An arginine in a loop of Hahella outer membrane protein assembly factor BamE marked the site studied here, together with a neighbouring helix and a second loop bearing a tyrosine. The binder was a nanobody (VHH) of 124 residues. All structures were computed rather than measured, so every effect on binding is a prediction.

Target sequence: MTKTKAFLLSLSLAFSALQAHAHPNHDRLQSIPEETAQDRGDFVMKKMVGAKRLDASWTHAERVETLYMDKGEEHLWRVSYKNSSAADAVKQTFFIFLDDNGNYVTSNYTGQP

Starting nanobody: QVKLEESGGGLVQAGGSLRLSCAASERLNFFNTAAWFRQAPGAEREFVAVINLRSGSTYYADSVKGRFTISRDNAKVTVYLQMNNLKREDTAVYFCAVSVFPDLTVGEEEYAYWGQGTQVTVSS

This is the structural model for those sequences.
Amino acid sequence: MTKTKAFLLSLSLAFSALQAHAHPNHDRLQSIPEETAQDRGDFVMKKMVGAKRLDASWTHAERVETLYMDKGEEHLWRVSYKNSSAADAVKQTFFIFLDDNGNYVTSNYTGQP
Amino acid sequence: QVKLEESGGGLVQAGGSLRLSCAASERLNFFNTAAWFRQAPGAEREFVAVINLRSGSTYYADSVKGRFTISRDNAKVTVYLQMNNLKREDTAVYFCAVSVFPDLTVGEEEYAYWGQGTQVTVSS
């Protein structure tokens, strides 16, 4: 009983990995490298400040997280920037969302696309 | 990092047509919008037209609406400005520019890279 349940759990994980391998591996091979997403995020941040979409204090923001979000058919890079100089505590982290080609999609302070 | 090259400018009689091209040296696929601006002698540079490179949505300055058409060729990553029924007031240096933002914006500050410009001169 106990050994059989352990095998079923292992088979479930293997089954999930097989489904992930069939879809996510193919989709992941079509996305940009993480380093490219980081470079694109940094570039977009500079343009946000230059366009006055973010104030000048964001020039010194630190990149703190790079995450590939796989929400079924939707795939986004989320690149996160921290600005401890921002007066509003809920606006101290800014999130840039990029598609699989590194194109800017959207941005916000919530981290939810 | 990306270089933009305008072409197709020149001298044309009023009522005539020209087609401007804006070719990127590389990586235009990382930009969401492209626009044309123009600067007449002694004037500030002004917005002409913008296209979202992904959707094809466009927006035009009132002074050119109905006469000018902005378009793109996604296969070649080239942006065009078809200028019909040209007027003396259209005489200017025309610049192409690109932005990472998808918005159809008119402000120069939104655009990351600019071409060197091409002269359009409309004679009587």
């Amino acid at each position: 009983m106990t050994k059989t349940k352990a095998f079923l759990l292992s088979l479930s994980l293997a089954f999930s990995a097989l489904q992930a391998h069939a879809h996510p591996n193919h989709d992941r091979l079509q996305s940009i490298p993480e380093e490219t997403a980081q470079d694109r995020g940094d570039f977009v941040m500079k343009k946000m400040v230059g366009a006055k979409r973010l104030d000048a204090s964001w020039t010194h923001a630190e990149r703190v997280e790079t995450l590939y979000m796989d929400k079924g058919e939707e795939h986004l890079w989320r690149v996160s920037y921290k600005n401890s100089s921002a007066a509003d505590a809920v606006k101290q982290t800014f999130f840039i969302f990029l598609d699989d080609n590194g194109n800017y999609v959207t941005s916000n302070y919530t981290g939810q696309p | 990092q990306v270089k933009l090259e305008e072409s197709g400018g020149g001298l044309v009689q009023a009522g005539g047509s020209l087609r401007l091209s804006c070719a990127a040296s590389e990586r235009l696929n990382f930009f969401n919008t492209a626009a044309w601006f123009r600067q007449a002698p002694g004037a500030e540079r002004e917005f002409v037209a913008v296209i979202n490179l992904r959707s094809g949505s466009t927006y035009y300055a009132d002074s050119v609406k109905g006469r000018f058409t902005i378009s793109r060729d996604n296969a070649k990553v080239t942006v065009y400005l078809q200028m019909n029924n040209l007027k003396r007031e259209d005489t200017a240096v025309y610049f192409c520019a690109v932005s990472v933002f998808p918005d159809l914006t008119v402000g120069e500050e939104e655009y990351a890279y600019w071409g060197q410009g091409t002269q359009v001169t409309v004679s009587s």

Numbering is sequential along each chain, with no antibody scheme applied. Initially, the nanobody's CDR3 covered the target helix around Phe43 and Lys47 and reached the loop residues Arg53 and Tyr104. CDR1 lay against target Arg40, Phe43 and the Asn101–Tyr104 loop, while Arg54 of CDR2 paired with target Asp99. Each mutant was made from, and compared with, the best design so far, termed the parent sequence.

## Mutant P102V

Binder Pro102, in CDR3, rested against target Tyr104. Its substitution by valine was predicted to be roughly affinity-neutral, and the parent sequence was retained. Valine only grazed target Tyr104 and Val105, and binder Phe101 lost its packing on that tyrosine. A compact side chain appeared tolerable here despite the looser contact.

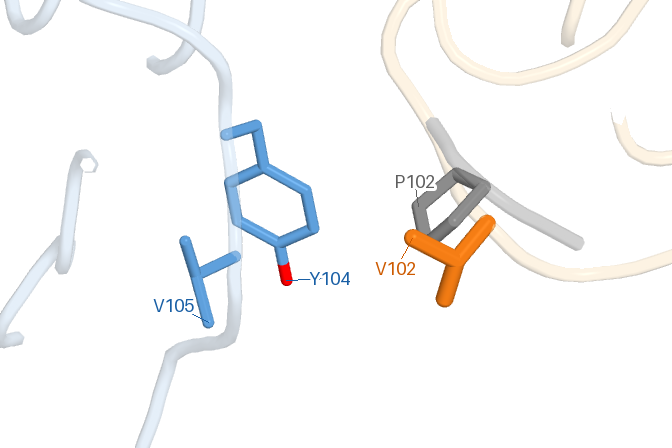
P102V beside target Tyr104 and Val105, with the old side chain gray, the new one orange and target residues blue. Only one of the repeated predictions is pictured each time, with dashes for its possible hydrogen bonds; only those that persist from model to model count as bonds in the text.

## Mutant F30W+N32I

In CDR1, Phe30 packed against target Arg40, Asn101 and Gly102, with a backbone hydrogen bond to Arg40, while binder Asn32 bonded to the backbone of target Tyr104. In modelled binding, F30W+N32I underperformed the parent sequence. Tryptophan kept the old contacts except Asn101, and isoleucine exchanged the hydrogen bond for packing on target Asn103. Losing that bond may have mattered, but neither substitution was tested alone.

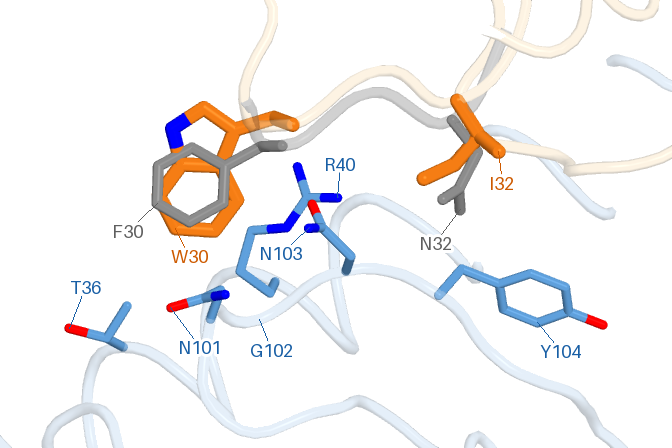
F30W+N32I with target Arg40 and the Asn101–Tyr104 loop.

## Mutant F30L+P102L

Leucine replaced both binder Phe30, which lay on target Arg40, Asn101 and Gly102, and binder Pro102, which met target Tyr104. The mutant showed a large loss of predicted affinity. It could not be placed reliably on the target, so no contacts were available to explain the loss or assign it to either leucine.

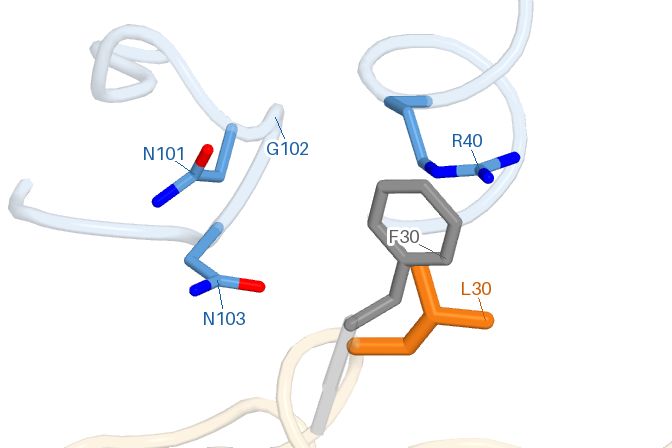
F30L with target Arg40, Asn101, Gly102 and Asn103.

## Mutant F101M+E110W

In CDR3, Phe101 nestled among target Lys47, Met48, Arg53 and Tyr104, and binder Glu110 formed a salt bridge with Arg53. With F101M+E110W, the nanobody was expected to bind far worse. No dependable pose emerged. Flexible methionine may have filled the ring's space poorly, or tryptophan may have crowded the arginine; the effects could not be separated.

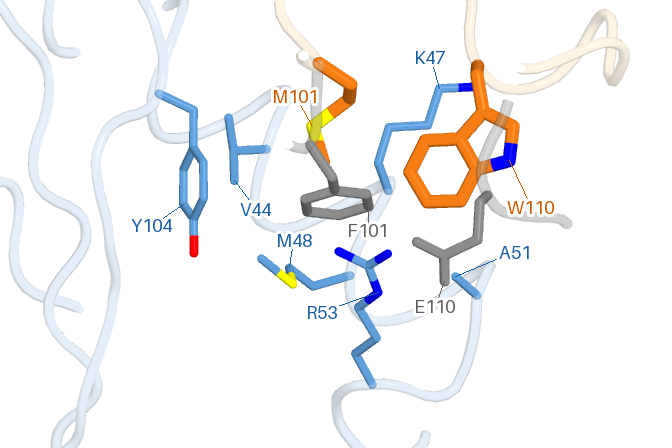
F101M+E110W with target Lys47, Met48, Ala51, Arg53 and Tyr104.

## Mutant V100S

Binder Val100, in CDR3, sat against Phe43, Val44 and Lys47 of the target helix. After V100S, the computed interface was plausibly far less stable. The binding geometry became uncertain, suggesting that a small, polar serine could not replace valine's methyl groups on this largely nonpolar patch.

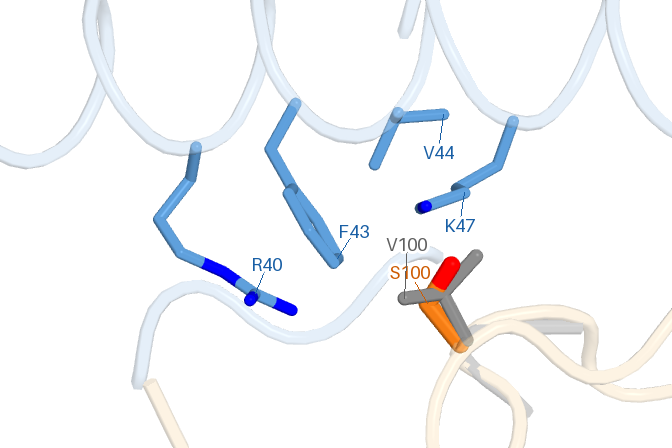
V100S laid onto the earlier design's pose, with target Phe43, Val44 and Lys47.

## Mutant P102Y

Tyrosine replaced binder Pro102, the CDR3 neighbour of target Tyr104. The prediction classed this substitution as strongly affinity-reducing. Although the new ring packed against target Tyr104 and Val105, the salt bridge between binder Arg54 and target Asp99 disappeared. Accommodating a bulky residue here probably disturbed the fit elsewhere.

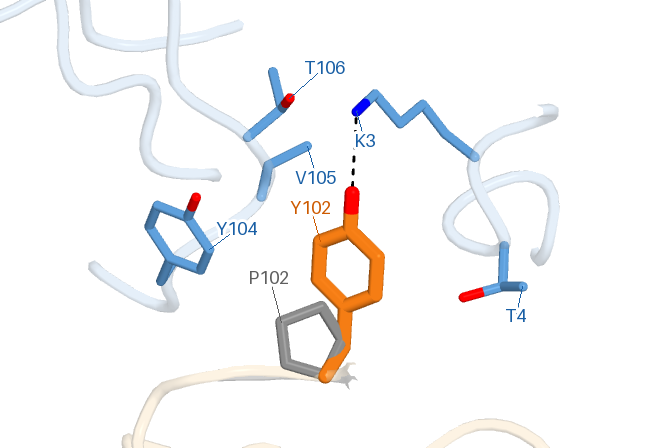
P102Y with target Tyr104, Val105 and Thr106, the old binder laid onto the new pose.

## Mutant Y113N

Binder Tyr113, at the end of CDR3, leaned on target Phe43. Predicted binding of Y113N roughly paralleled that of the parent sequence, which was kept. Asparagine made no lasting target contact, so this aromatic packing seemed dispensable, perhaps because binder Phe31 and Val100 also covered Phe43.

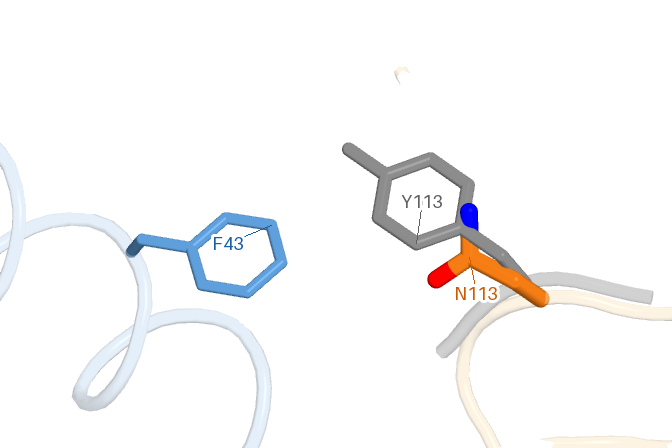
Y113N beside target Phe43.

## Mutant E110G

This substitution removed the CDR3 side chain of Glu110, a salt-bridge partner of target Arg53. A large loss of predicted affinity followed. Glycine held no persistent contact, and binder Arg54 lost its bridge to target Asp99. The position probably needed a side chain able to reach the target, although added loop flexibility may also have contributed.

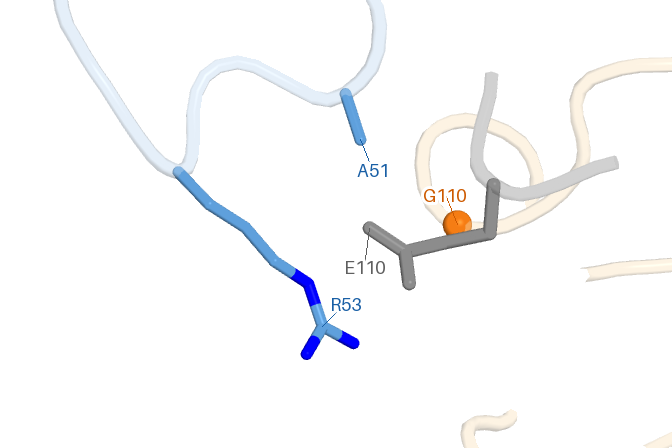
E110G with target Ala51 and Arg53.

## Mutant F101D

Aspartate replaced binder Phe101, whose ring contacted target Lys47, Met48, Arg53 and Tyr104. With this change, the nanobody was predicted to bind far worse. No reliable complex was obtained. Despite the nearby positive charges, this surface probably presented mostly nonpolar atoms, against which a short carboxylate would be costly to bury.

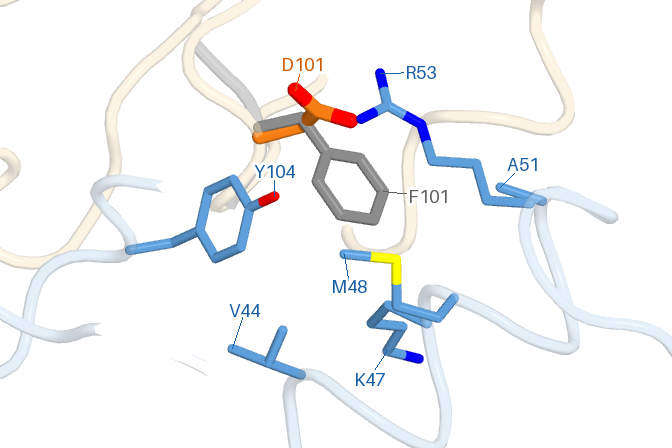
F101D laid onto the earlier design's pose, with target Lys47, Met48, Arg53 and Tyr104.

## Mutant E110Q

Binder Glu110, paired with target Arg53, was exchanged for its neutral amide counterpart. The modelled interface after E110Q was plausibly more stable, and this mutant became the parent sequence. Glutamine hydrogen-bonded to both Arg53 and the backbone of target Ala51. Unlike a carboxylate, an amide can donate as well as accept hydrogen bonds, which may have outweighed the lost charge pairing.

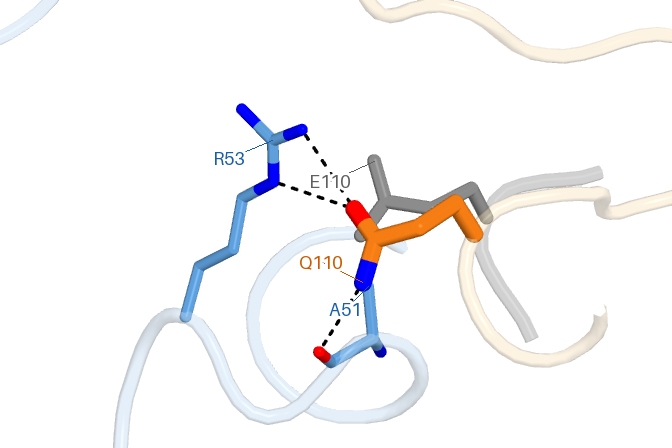
E110Q with target Ala51 and Arg53.

## Mutant V100S on the E110Q background

In the new parent sequence, binder Val100 contacted target Phe43 and Lys47. Serine here was predicted to be strongly affinity-reducing. As before, the nanobody found no well-defined position, supporting the inference that the target helix required a hydrophobic partner on either background.

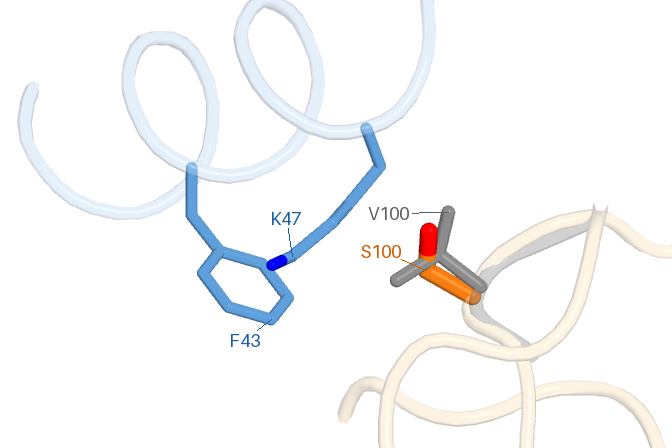
V100S laid onto the earlier design's pose, with target Phe43 and Lys47.

## Mutant F30G+P102V

Binder Phe30 engaged target Arg40 through packing and a backbone hydrogen bond, while binder Pro102 rested on target Tyr104. In predicted binding, F30G+P102V outperformed the parent sequence, and both substitutions were carried forward. Gly30 made backbone hydrogen bonds to target Arg40 and Asn103, whereas Val102 only brushed target Tyr104 and Val105. Glycine may have let CDR1 settle closer to the target loop. The earlier neutrality of P102V pointed to F30G, but that test used a different parent sequence and glycine was never tried alone.

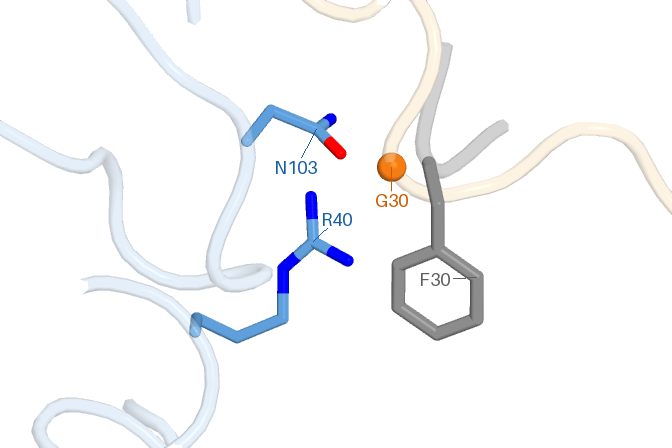
F30G with target Arg40 and Asn103, the old binder laid onto the new pose.

## Mutant L104S

Binder Leu104, in CDR3, had no consistent contact with the target. Its substitution by serine brought a large loss of predicted affinity. Serine lightly touched target Arg53, and the nanobody shifted, losing the bond from its Gly30 to target Asn103 and the packing of its Tyr113 on target Phe43. Leucine may therefore have supported the shape of CDR3 from within.

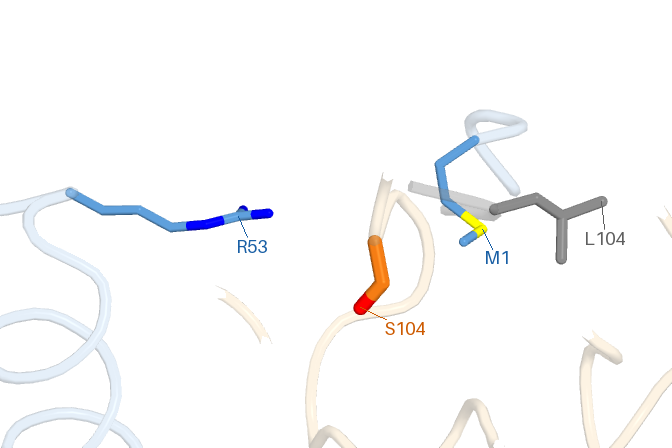
L104S with target Met1 and Arg53, the old binder laid onto the new pose.

## Mutant T33L

Binder Thr33, in CDR1, made no sustained target contact. With leucine in its place, the nanobody was expected to bind better, and T33L joined the parent sequence. Leucine did not engage the target either, but binder Val100 gained packing on target Val44, as did binder Val102 on target Tyr104. The benefit was presumably indirect, perhaps arising from internal packing that repositioned CDR3.

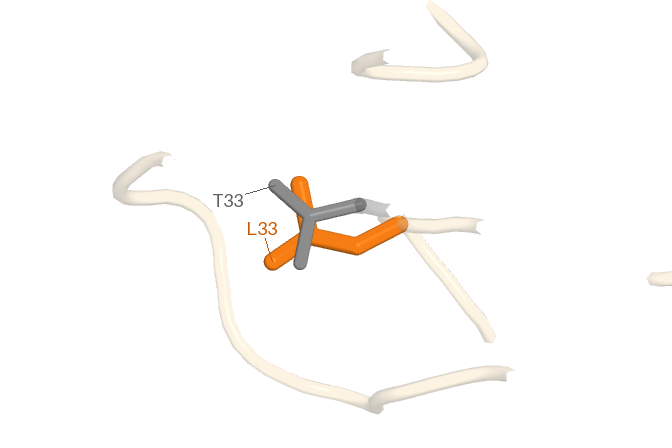
T33L, with no target residue close enough to be drawn.

## Mutant Q110F

Binder Gln110 hydrogen-bonded to target Arg53 and the backbone of target Ala51. After Q110F, the computed interface was plausibly far less stable. No trustworthy pose was found. Phenylalanine cannot form those bonds, so the result, like those of the mutants carrying glycine or tryptophan here, suggested a need for a polar side chain of moderate size.

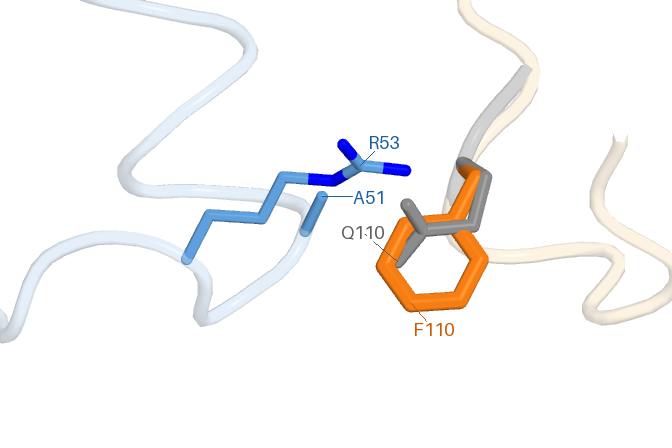
Q110F laid onto the earlier design's pose, with target Ala51 and Arg53.

## Mutant G30S+D103E

Gly30 of CDR1 made a backbone hydrogen bond to target Asn103, and Asp103 of CDR3 formed a salt bridge with target Arg53. With G30S+D103E, the nanobody was predicted to bind far worse. Its placement was unresolved. Serine may have restricted a backbone shape open to glycine, or the longer glutamate may have misaligned the bridge, but neither could be singled out.

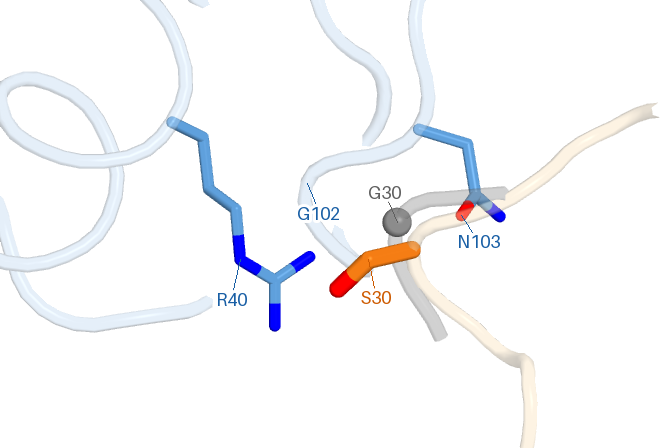
G30S laid onto the earlier design's pose, with target Arg40, Gly102 and Asn103.

## Mutant L28K

Binder Leu28, in CDR1, only skimmed target Asn103. Modelled binding of L28K fell far short of the parent sequence. No convincing pose remained, and so faint an original contact did not explain the loss. Repulsion from target Arg40 or disturbed CDR1 packing were both possible.

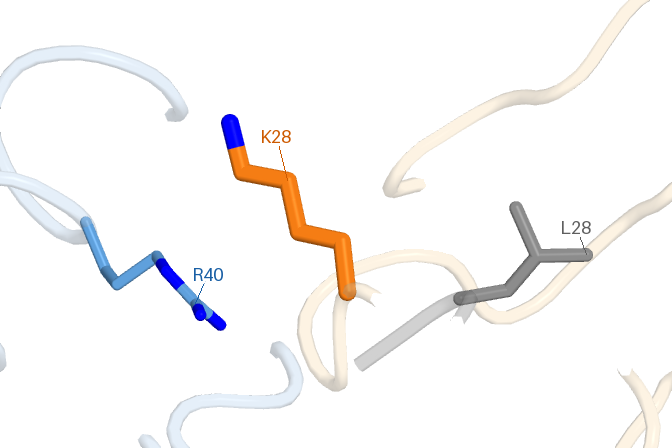
L28K laid onto the earlier design's pose, with target Arg40.

## The resulting design and the preferences of the site

The best design carried F30G+T33L+P102V+E110Q. It was predicted to bind far better than the starting nanobody, and its interface was modelled with confidence.

Final sequence: QVKLEESGGGLVQAGGSLRLSCAASERLNGFNLAAWFRQAPGAEREFVAVINLRSGSTYYADSVKGRFTISRDNAKVTVYLQMNNLKREDTAVYFCAVSVFVDLTVGEEQYAYWGQGTQVTVSS

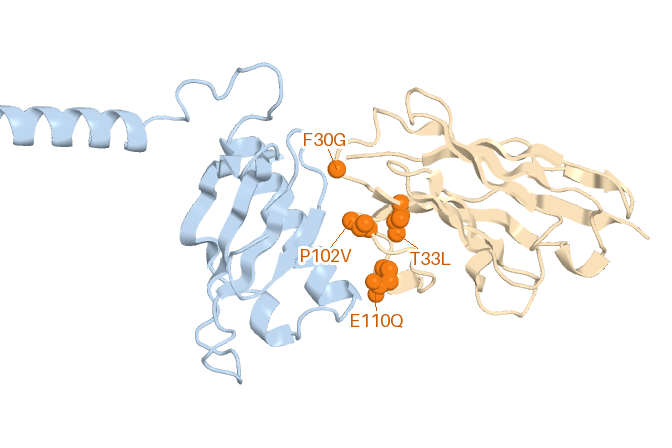
The whole final complex, with the target pale blue, the binder pale orange and the side chains that differ from the start as orange spheres.

The predictions favored a hydrophobic centre in CDR3, with Val100 against target Phe43, Val44 and Lys47, and binder Phe101 among target Lys47, Met48, Ala51, Arg53 and Tyr104. Target Arg53 was best served by a salt bridge from binder Asp103 and a neutral amide at binder position 110, which also bonded to the target backbone. Binder position 102 suited a compact proline or valine, whereas the ring at 113 appeared optional.

In CDR1, the favored design used Gly30 and Asn32 for hydrogen bonds to target Asn103 and Tyr104, and placed Phe31 on target Phe43. Leucines at binder positions 28, 33 and 104 were preferred over the polar alternatives tried, despite little or no direct contact. The predictions argued against polar or charged replacements at binder positions 100 and 101, a bulky ring at 102, and glycine or an aromatic residue at 110.